Side-chain requirements for a minibinder against a CENP-V/GFA domain-containing protein

The site considered here, on a CENP-V/GFA domain-containing protein from Sphingomonadales, poses a problem of mixed chemistry. Its strands present methionine, valine, proline and leucine beside a pair of glycines, which offer little but backbone, while arginine and glutamate side chains lie nearby. A binder must cover the nonpolar surface without stripping water from polar groups that it cannot pair.

Target sequence: MQAARTGGCACGHVRFRVKGEPIFVNNCHCRRCQQQTGSTGVVNAFYESDRVEVLQGRLTEHMLVSGSGGPHLICRCRECGTALWSIYPRLGRLGLGLRVGTFDEPDTFTPDAVIYTESAMPWVTFPEGIPRFEQTYDFRTLLPAERVQRMLALMAQREAGAS

The starting design is a 75-residue minibinder that meets the site with its first and third helices.

Starting sequence: GKTDKELKREFDRAFVEAAQEFFRTGDPAAKDAFEAKAARILASLSAINRKELEIHLRDYRGYIEDYERREREEQ

The two are predicted to dock like this:
């Protein structure tokens, strides 16, 4: 049985469920992630949006100012402000980057990569066996074929919706 | 002339600035100014890069529409 993973905000108002495994999981140390979390960075598990179900509660969205990227939408619990996921330009609303720390069992995730190590805090060390990149990676070369196909399907879906 | 990479970054920056101004003031002039600039940038891009940014533009317009809808629902 592949039980659906669940999670929610710190106050319990928002609860969510995801189906299956993420497309990829990144531990990002870019300045934007550091600023957004007030920490060393963020760990996001990326899913197709149609695999993510809000079970209860209401969310707000905040658009972040970026000096180097496009718009980020951060989706938060309306009651307590816990950030639950981000929406990035590459996939738009078709892909959600869920904050791993908001899952009920966050330890069941392992990052596929550590990214933006060029801006990592100097006292941070990274686990052995997880690939690390000064900026980012090509998902076609890093991820297993089945996860690459999930990414390509989302990108194609996005293009089809534009026409 | 600017490169396609520079134009894409200018496009993204212009959107975030216009959206933030619109959210702060409620003035539709910010949206209109972004649309005009977006049209100029799209006209300057290669066909492949133009198609890519047109997908982003659709998303960006949707973000503004979603914001407007939520503001109406909270009134």
């Amino acid at each position: 049985m592949q039980a659906a993973r669940t999670g929610g905000c710190a106050c319990g108002h928002v609860r969510f469920r995801v189906k299956g495994e993420p497309i990829f999981v990144n531990n990002c140390h870019c300045r934007r992630c550091q600023q957004q979390t007030g920490s060393t960075g963020v760990v996001n598990a990326f899913y197709e949006s149609d695999r993510v179900e809000v079970l209860q509660g209401r969310l707000t969205e905040h658009m972040l100012v970026s000096g180097s990227g496009g718009p980020h939408l951060i989706c938060r619990c309306r009651e307590c402000g816990t950030a639950l996921w981000s929406i990035y330009p590459r996939l738009g609303r078709l892909g959600l980057g869920l904050r791993v720390g908001t899952f009920d069992e966050p330890d069941t995730f392992t990052p596929d990569a550590v990214i933006y190590t060029e801006s990592a805090m100097p006292w941070v060390t990274f686990p052995e066996g997880i690939p690390r990149f000064e900026q980012t990676y090509d998902f076609r070369t890093l991820l297993p074929a089945e996860r690459v196909q999930r990414m390509l399907a989302l990108m194609a879906q996005r293009e089809a919706g534009a026409s | 002339g600017k490169t396609d990479k520079e134009l894409k970054r200018e496009f993204d920056r212009a959107f975030v600035e216009a959206a933030q101004e619109f959210f702060r003031t409620g003035d539709p002039a910010a949206k209109d100014a972004f649309e005009a600039k977006a049209a100029r940038i799209l006209a300057s891009l290669s066909a492949i890069n133009r198609k890519e940014l047109e997908i982003h533009l659709r998303d960006y317009r949707g973000y503004i529409e979603d914001y407007e809808r939520r503001e109406r629902e909270e009134q």

All structures and binding outcomes described here are computed predictions, and none comes from an assay. Each mutant carries one or more swaps in the binder and is compared with the parent sequence, meaning the best design up to that point. Swaps are carried forward only where stated.

1. The predicted binding call for p.Arg58Asn/p.Asp59Trp/p.Arg70Gln is a large loss. In the parent's third helix, Asp59 and Arg70 form salt bridges with target Arg158 and Glu61, respectively, and binder Arg58 hydrogen-bonds to the backbone of target Arg158 and Gly161. The mutant cannot be placed reliably on the target. Losing these polar anchors is a plausible cause, but no single swap can be blamed.

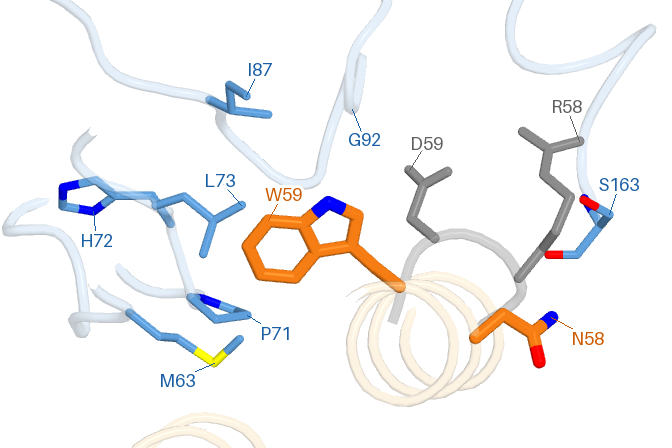
The p.Arg58Asn/p.Asp59Trp swaps with target Met63, Pro71, Leu73 and Ile87; old side chains are gray, new ones orange and target residues blue. In every panel, a dashed line is a polar contact in that particular model; the description keeps to bonds found in a majority of the models.

2. Once p.His56Tyr is made, the modelled interaction is severely undermined. Binder His56, on the third helix, only grazes target Pro89 and Arg158, and with tyrosine no dependable binding mode emerges. The larger ring may fit poorly among its present neighbours, though such faint contacts do not explain the loss.

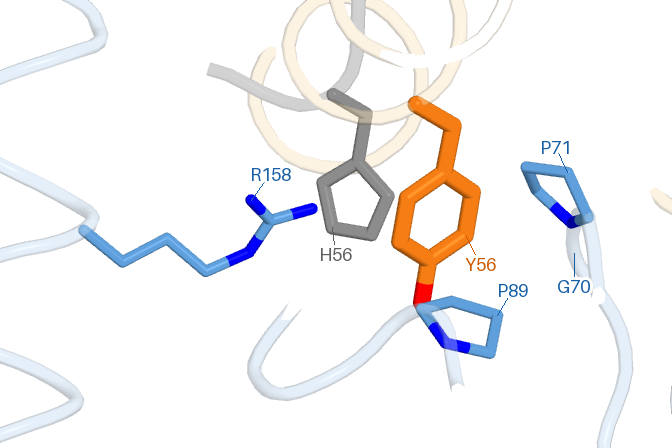
The p.His56Tyr swap with target Gly70, Pro71, Pro89 and Arg158.

3. Predicted binding strength for p.Ile55Tyr/p.Arg58Asp/p.Tyr60Trp is far lower than for the parent sequence. Binder Ile55 and Arg58 originally lie against the target helix bearing Arg158 and Ala162, and binder Tyr60 rests on target Pro71. The mutant's placement is uncertain, so the effects of added bulk and reversed charge remain conjectural.

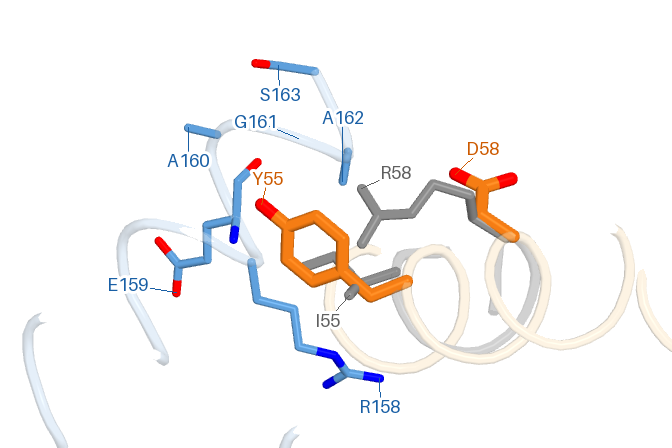
The p.Ile55Tyr/p.Arg58Asp swaps, superimposed on the parent's pose, with target Arg158 through Ser163.

4. The p.Asp12Ser mutant is annotated as probably a better binder in the prediction. On the first helix, Asp12 presses against target Gly70, whereas serine only brushes Gly69 and Gly70. Binder Gln20 also gains a hydrogen bond to the backbone of target Met63. A small neutral group may suit the glycines because they offer no charge to compensate a carboxylate. Ser12 enters the parent sequence.

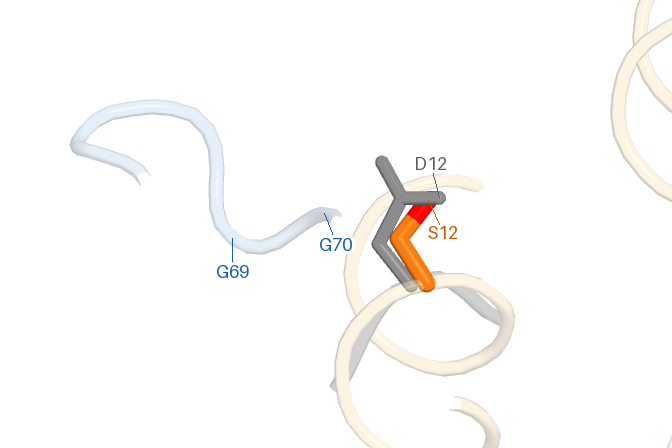
The p.Asp12Ser swap with target Gly69 and Gly70.

5. For p.Tyr63His, the computed effect on binding is a probable and large impairment. Tyr63, on the binder's third helix, contacts target Met63, Pro71, Leu73 and Arg93. With histidine, no trustworthy complex is obtained, suggesting that the smaller, more polar ring covers this largely nonpolar patch less well.

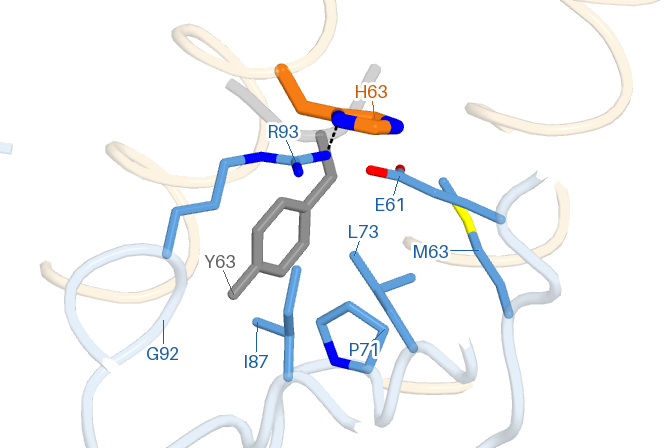
The p.Tyr63His swap with target Met63, Pro71, Leu73 and Arg93.

6. The call for p.Asp59Tyr is a large loss of predicted binding. The swap removes the binder carboxylate that pairs with target Arg158, and the mutant has no well-defined position on the target. As in the first mutant, an aromatic residue appears a poor substitute, whether through lost charge or added bulk.

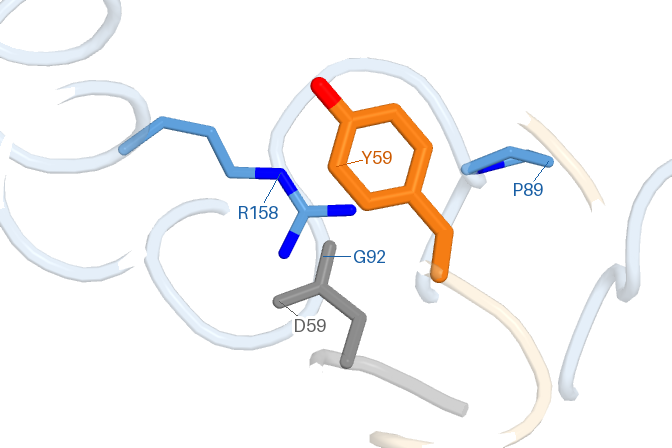
The p.Asp59Tyr swap with target Pro89, Gly92 and Arg158.

7. With p.Phe15Trp/p.His56Glu/p.Tyr63Met in place, the interaction is predicted to be greatly weakened. In the parent, Phe15 on the first helix shares target Met63 and Pro71 with binder Tyr63, while binder His56 now leans on target Pro89. No reliable geometry is found for the mutant. Disturbed aromatic packing could be responsible, but the swaps are not separable.

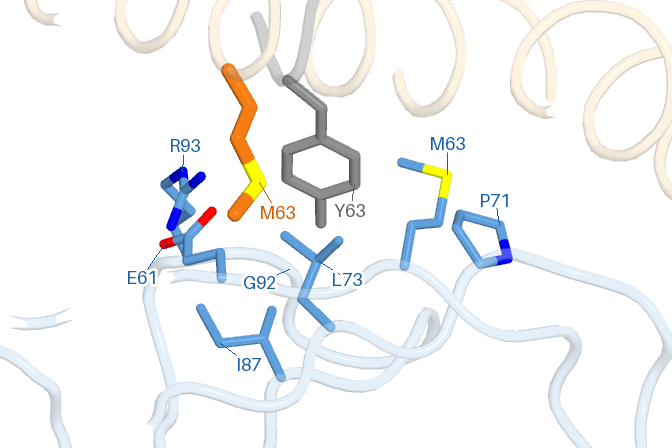
The p.Tyr63Met swap, superimposed on the parent's pose, with target Met63, Pro71, Leu73 and Arg93.

8. Computed binding strength for p.Gln20Asn is lower than for the parent sequence. The shorter amide on the first helix keeps the hydrogen bond to the backbone of target Met63, but binder Phe15 loses target Pro71 and binder His56 loses target Pro89. Maintaining the bond with less reach may shift this particular binder at the expense of its packing.

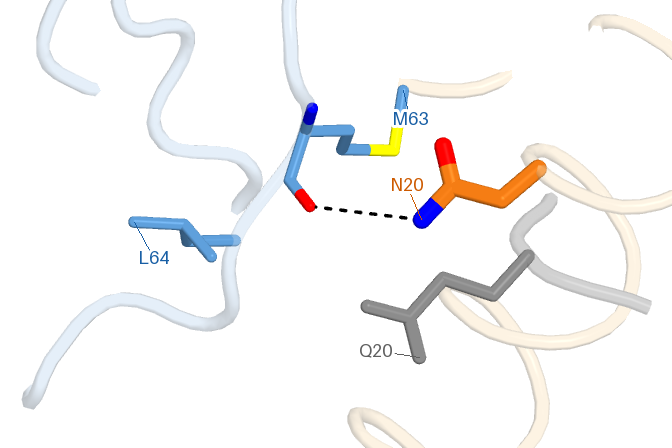
The p.Gln20Asn swap with target Met63 and Leu64.

9. The prediction marks p.Asp66Glu as probably a worse binder. Asp66, on the third helix, forms a salt bridge with target Arg93, whereas glutamate merely lies against it. A new bridge from binder Lys51 to target Glu159 does not make up the difference. Since charge is conserved, the extra methylene probably misplaces the carboxylate.

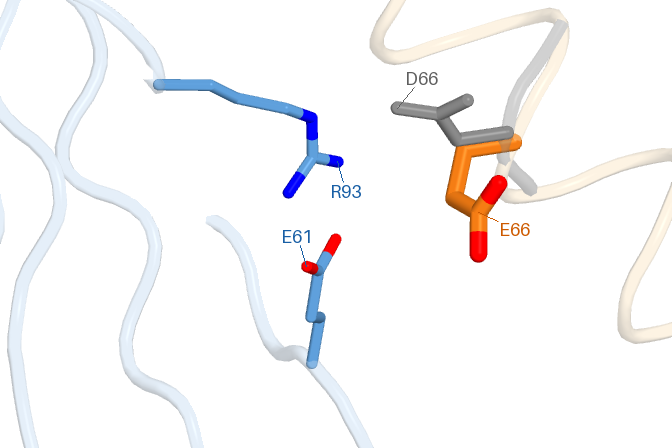
The p.Asp66Glu swap with target Glu61 and Arg93.

10. For p.Phe15Met/p.His56Tyr/p.Tyr67His, modelled binding shows a probable improvement. Binder Tyr56 retains the histidine's contact with target Pro89 and extends over Gly69, Gly70 and Pro71. Binder Met15 keeps target Pro71 and exchanges Met63 for Gly70, while binder position 67 makes no lasting contact before or after. Binder Val16 trades target Pro71 for Leu64, and binder Ile55 loosens from the target helix. Tyr56 fares badly in the second mutant, so its surroundings evidently matter; flexible Met15 or the earlier Ser12 may make room for it. All three swaps enter the parent sequence.

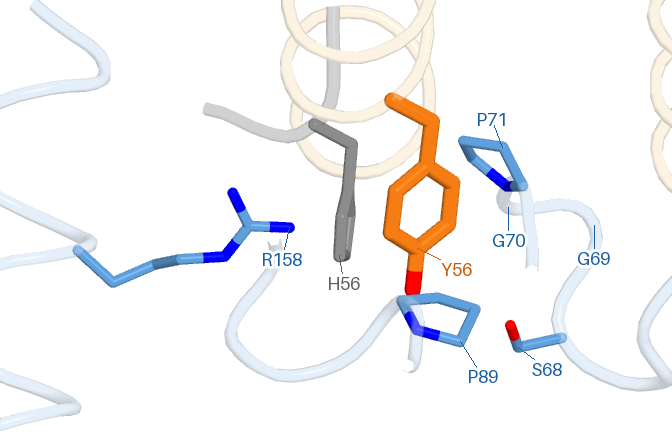
The p.His56Tyr swap with target Ser68, Gly69, Gly70, Pro71 and Pro89.

11. The computed binding call for p.Ser12Tyr/p.Met15Tyr/p.Lys51Ala is a large loss. Both new tyrosines contact target Pro71, and binder Tyr56 loses its hold on target Gly69, Gly70 and Pro71. Binder position 51 has no steady partner in either form. The added rings appear to compete with Tyr56 for one small surface.

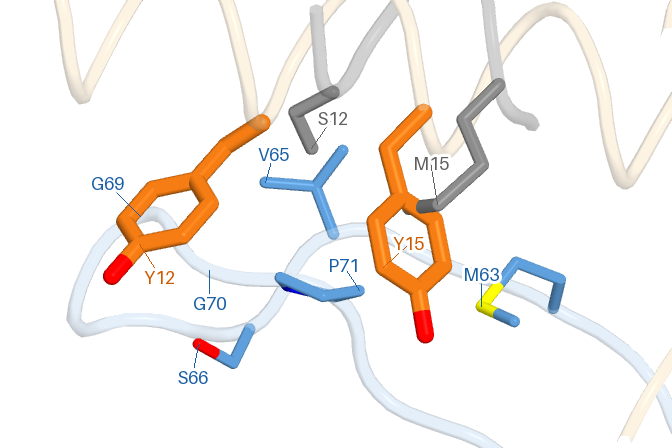
The p.Ser12Tyr/p.Met15Tyr swaps with target Met63, Gly69, Gly70 and Pro71.

12. Once p.Arg13Lys is made, the predicted interaction is preserved much as in the parent sequence. Either side chain on the first helix only skims target Val65, consistent with a peripheral position that tolerates another cation. The parent keeps Arg13.

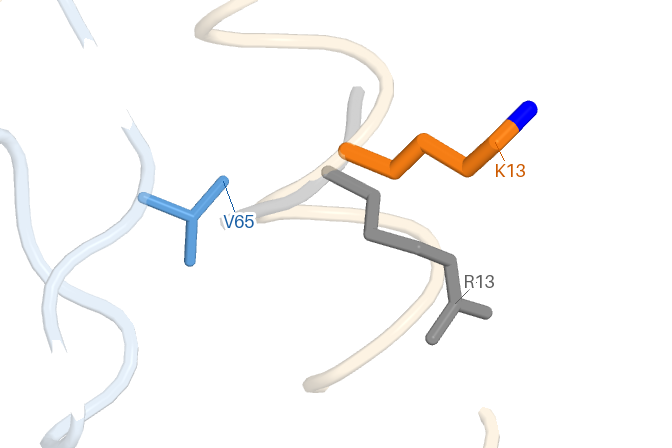
The p.Arg13Lys swap with target Val65.

13. Binding strength for p.Ala19Thr is expected to be far lower than for the parent sequence. Ala19, on the first helix, sits against target Met63, which threonine scarcely contacts. Binder Val16 loses target Met63 and Leu64, and binder Gln20 loses its hydrogen bond to the target backbone. The branched side chain probably prevents a close approach of helix to strand.

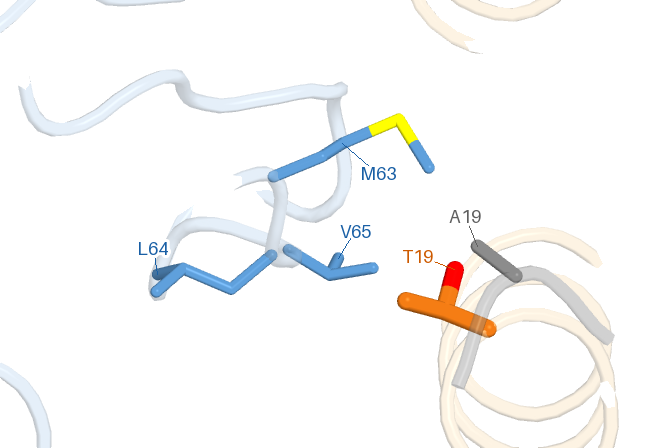
The p.Ala19Thr swap, with the parent superimposed on the mutant's pose, and target Met63, Leu64 and Val65.

14. The p.Ser12Gln/p.Ile55Met/p.Tyr63His mutant is computed to be probably a worse binder. Here binder His63 keeps the tyrosine's partners and adds a hydrogen bond to target Arg93. Binder Gln12 reaches target Val65 and bonds to the Gly69 backbone, but binder Met55 finds no stable partner and Met15 loses target Gly70. These contacts do not readily explain the decline; extra hydrogen bonds need not repay the cost of displacing water.

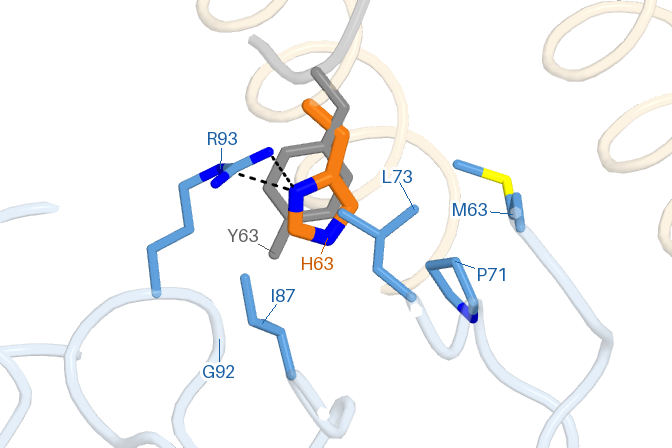
The p.Tyr63His swap with target Met63, Pro71, Leu73, Ile87 and Arg93.

15. For p.Arg58Lys, the predicted effect on binding is probably neutral. Binder Arg58 touches target Ala162 but lies near the like charge of target Arg158, whereas lysine hydrogen-bonds to the backbone of target Gly161. The two arrangements seem roughly equivalent, and the parent keeps arginine.

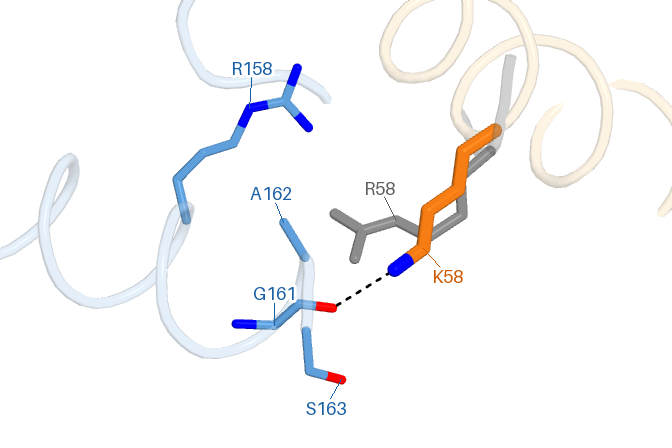
The p.Arg58Lys swap with target Arg158, Gly161 and Ala162.

16. The modelled binding call for p.Lys8His/p.Met15Thr/p.Leu53Ser is a large loss. In the parent, Met15 covers target Gly70 and Pro71, while binder Lys8 and Leu53 graze target Ser68. None of the replacements maintains a contact, and binder Tyr56 loses target Gly69. Threonine's short reach is a plausible contributor, although it is not tested alone.

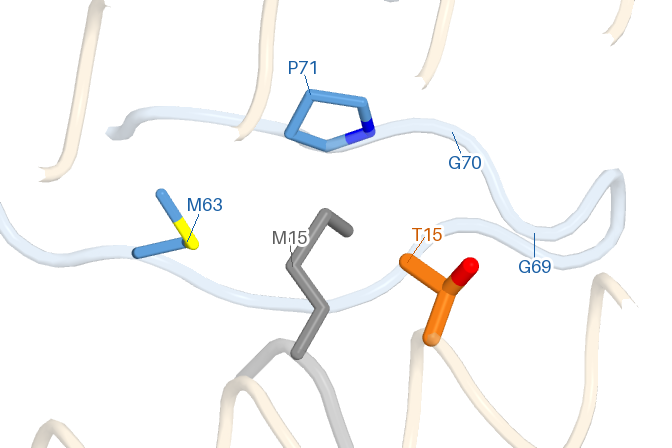
The p.Met15Thr swap with target Met63, Gly69, Gly70 and Pro71.

17. Once p.Tyr63Pro is made, the computed interaction is severely undermined. Proline contacts target Glu61, Met63 and Leu73 but gives up Pro71 and Arg93, and the salt bridge from binder Arg70 to target Glu61 disappears. Lacking both an aromatic ring and a backbone amide hydrogen, proline probably reduces coverage and distorts the third helix.

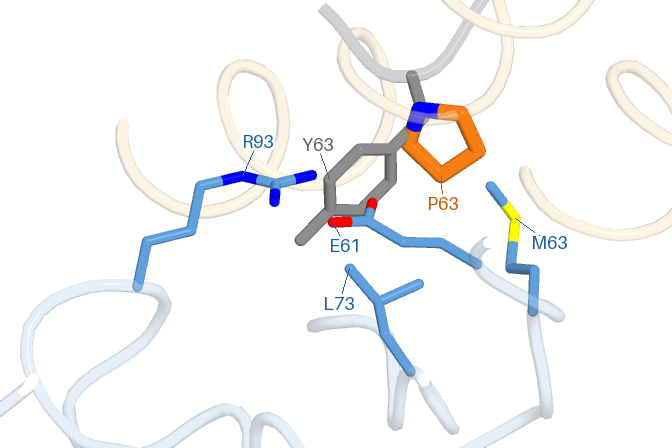
The p.Tyr63Pro swap, with the parent superimposed on the mutant's pose, and target Glu61, Met63, Leu73 and Arg93.

18. Predicted binding strength for p.Gln20Asn is higher than for the current parent sequence. Asparagine keeps the backbone hydrogen bond to target Met63 and also packs against that residue. Binder Phe23 gains target Glu61 and Leu73, and binder Tyr63 gains target Ile87, although binder Met15 loses target Gly70. This swap is unfavorable in the eighth mutant; with Met15, Tyr56 and His67 now in the binder, the shorter amide may permit closer seating. Asn20 is retained.

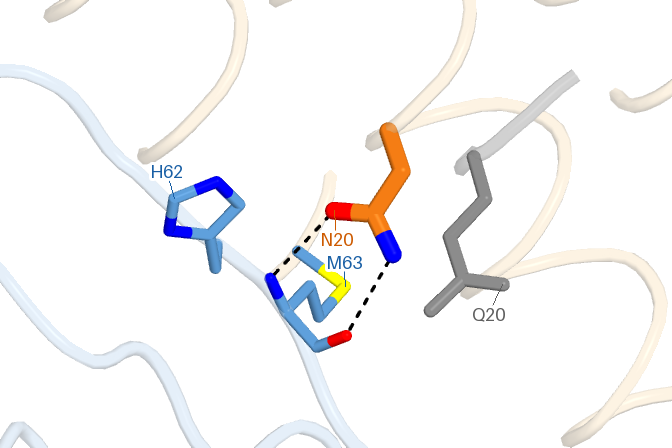
The p.Gln20Asn swap with target His62 and Met63.

The best design overall is p.Asp12Ser/p.Phe15Met/p.Gln20Asn/p.His56Tyr/p.Tyr67His. It is predicted to bind far better than the starting design, and its interface is modelled with confidence.

Final sequence: GKTDKELKREFSRAMVEAANEFFRTGDPAAKDAFEAKAARILASLSAINRKELEIYLRDYRGYIEDHERREREEQ

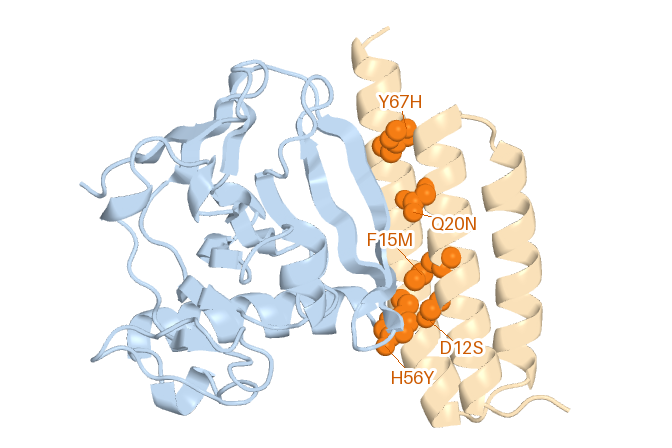
The whole final complex, with the target in pale blue, the binder in pale orange and side chains that differ from the start as orange spheres.

The predictions favor a binder that fits closely around target Met63 and Pro71. On the binder's first helix, this means small residues at Ser12 and Ala19, nonpolar ones at Met15, Val16 and Phe23, and an amide at position 20 that reaches the backbone of target Met63. On its third helix, Tyr63 supplies a broad ring for the nonpolar patch, and Tyr56 covers target Gly69 through Pro71 while hydrogen-bonding to the backbone of target Ser68.

Around this center, the predictions favor well-placed complementary charges. The clearest cases are binder Asp59 with target Arg158 and binder Asp66 with target Arg93. In the final model, binder His67 and Arg70 also engage target Glu61, and binder Glu71 and Glu74 pair with the target's Arg58 and Arg78, although none of these is tested individually.

The predictions disfavor a branched residue at binder position 19, aromatics at 59, a longer acid at 66 and each replacement tried for Tyr63. Larger residues at 12 and rings bigger than phenylalanine at 15 also appear unsuitable, though only from combined swaps. Binder Tyr56 and Asn20 are favored only in suitable company, so a swap rejected in one background can merit another test once the rest of the interface has changed.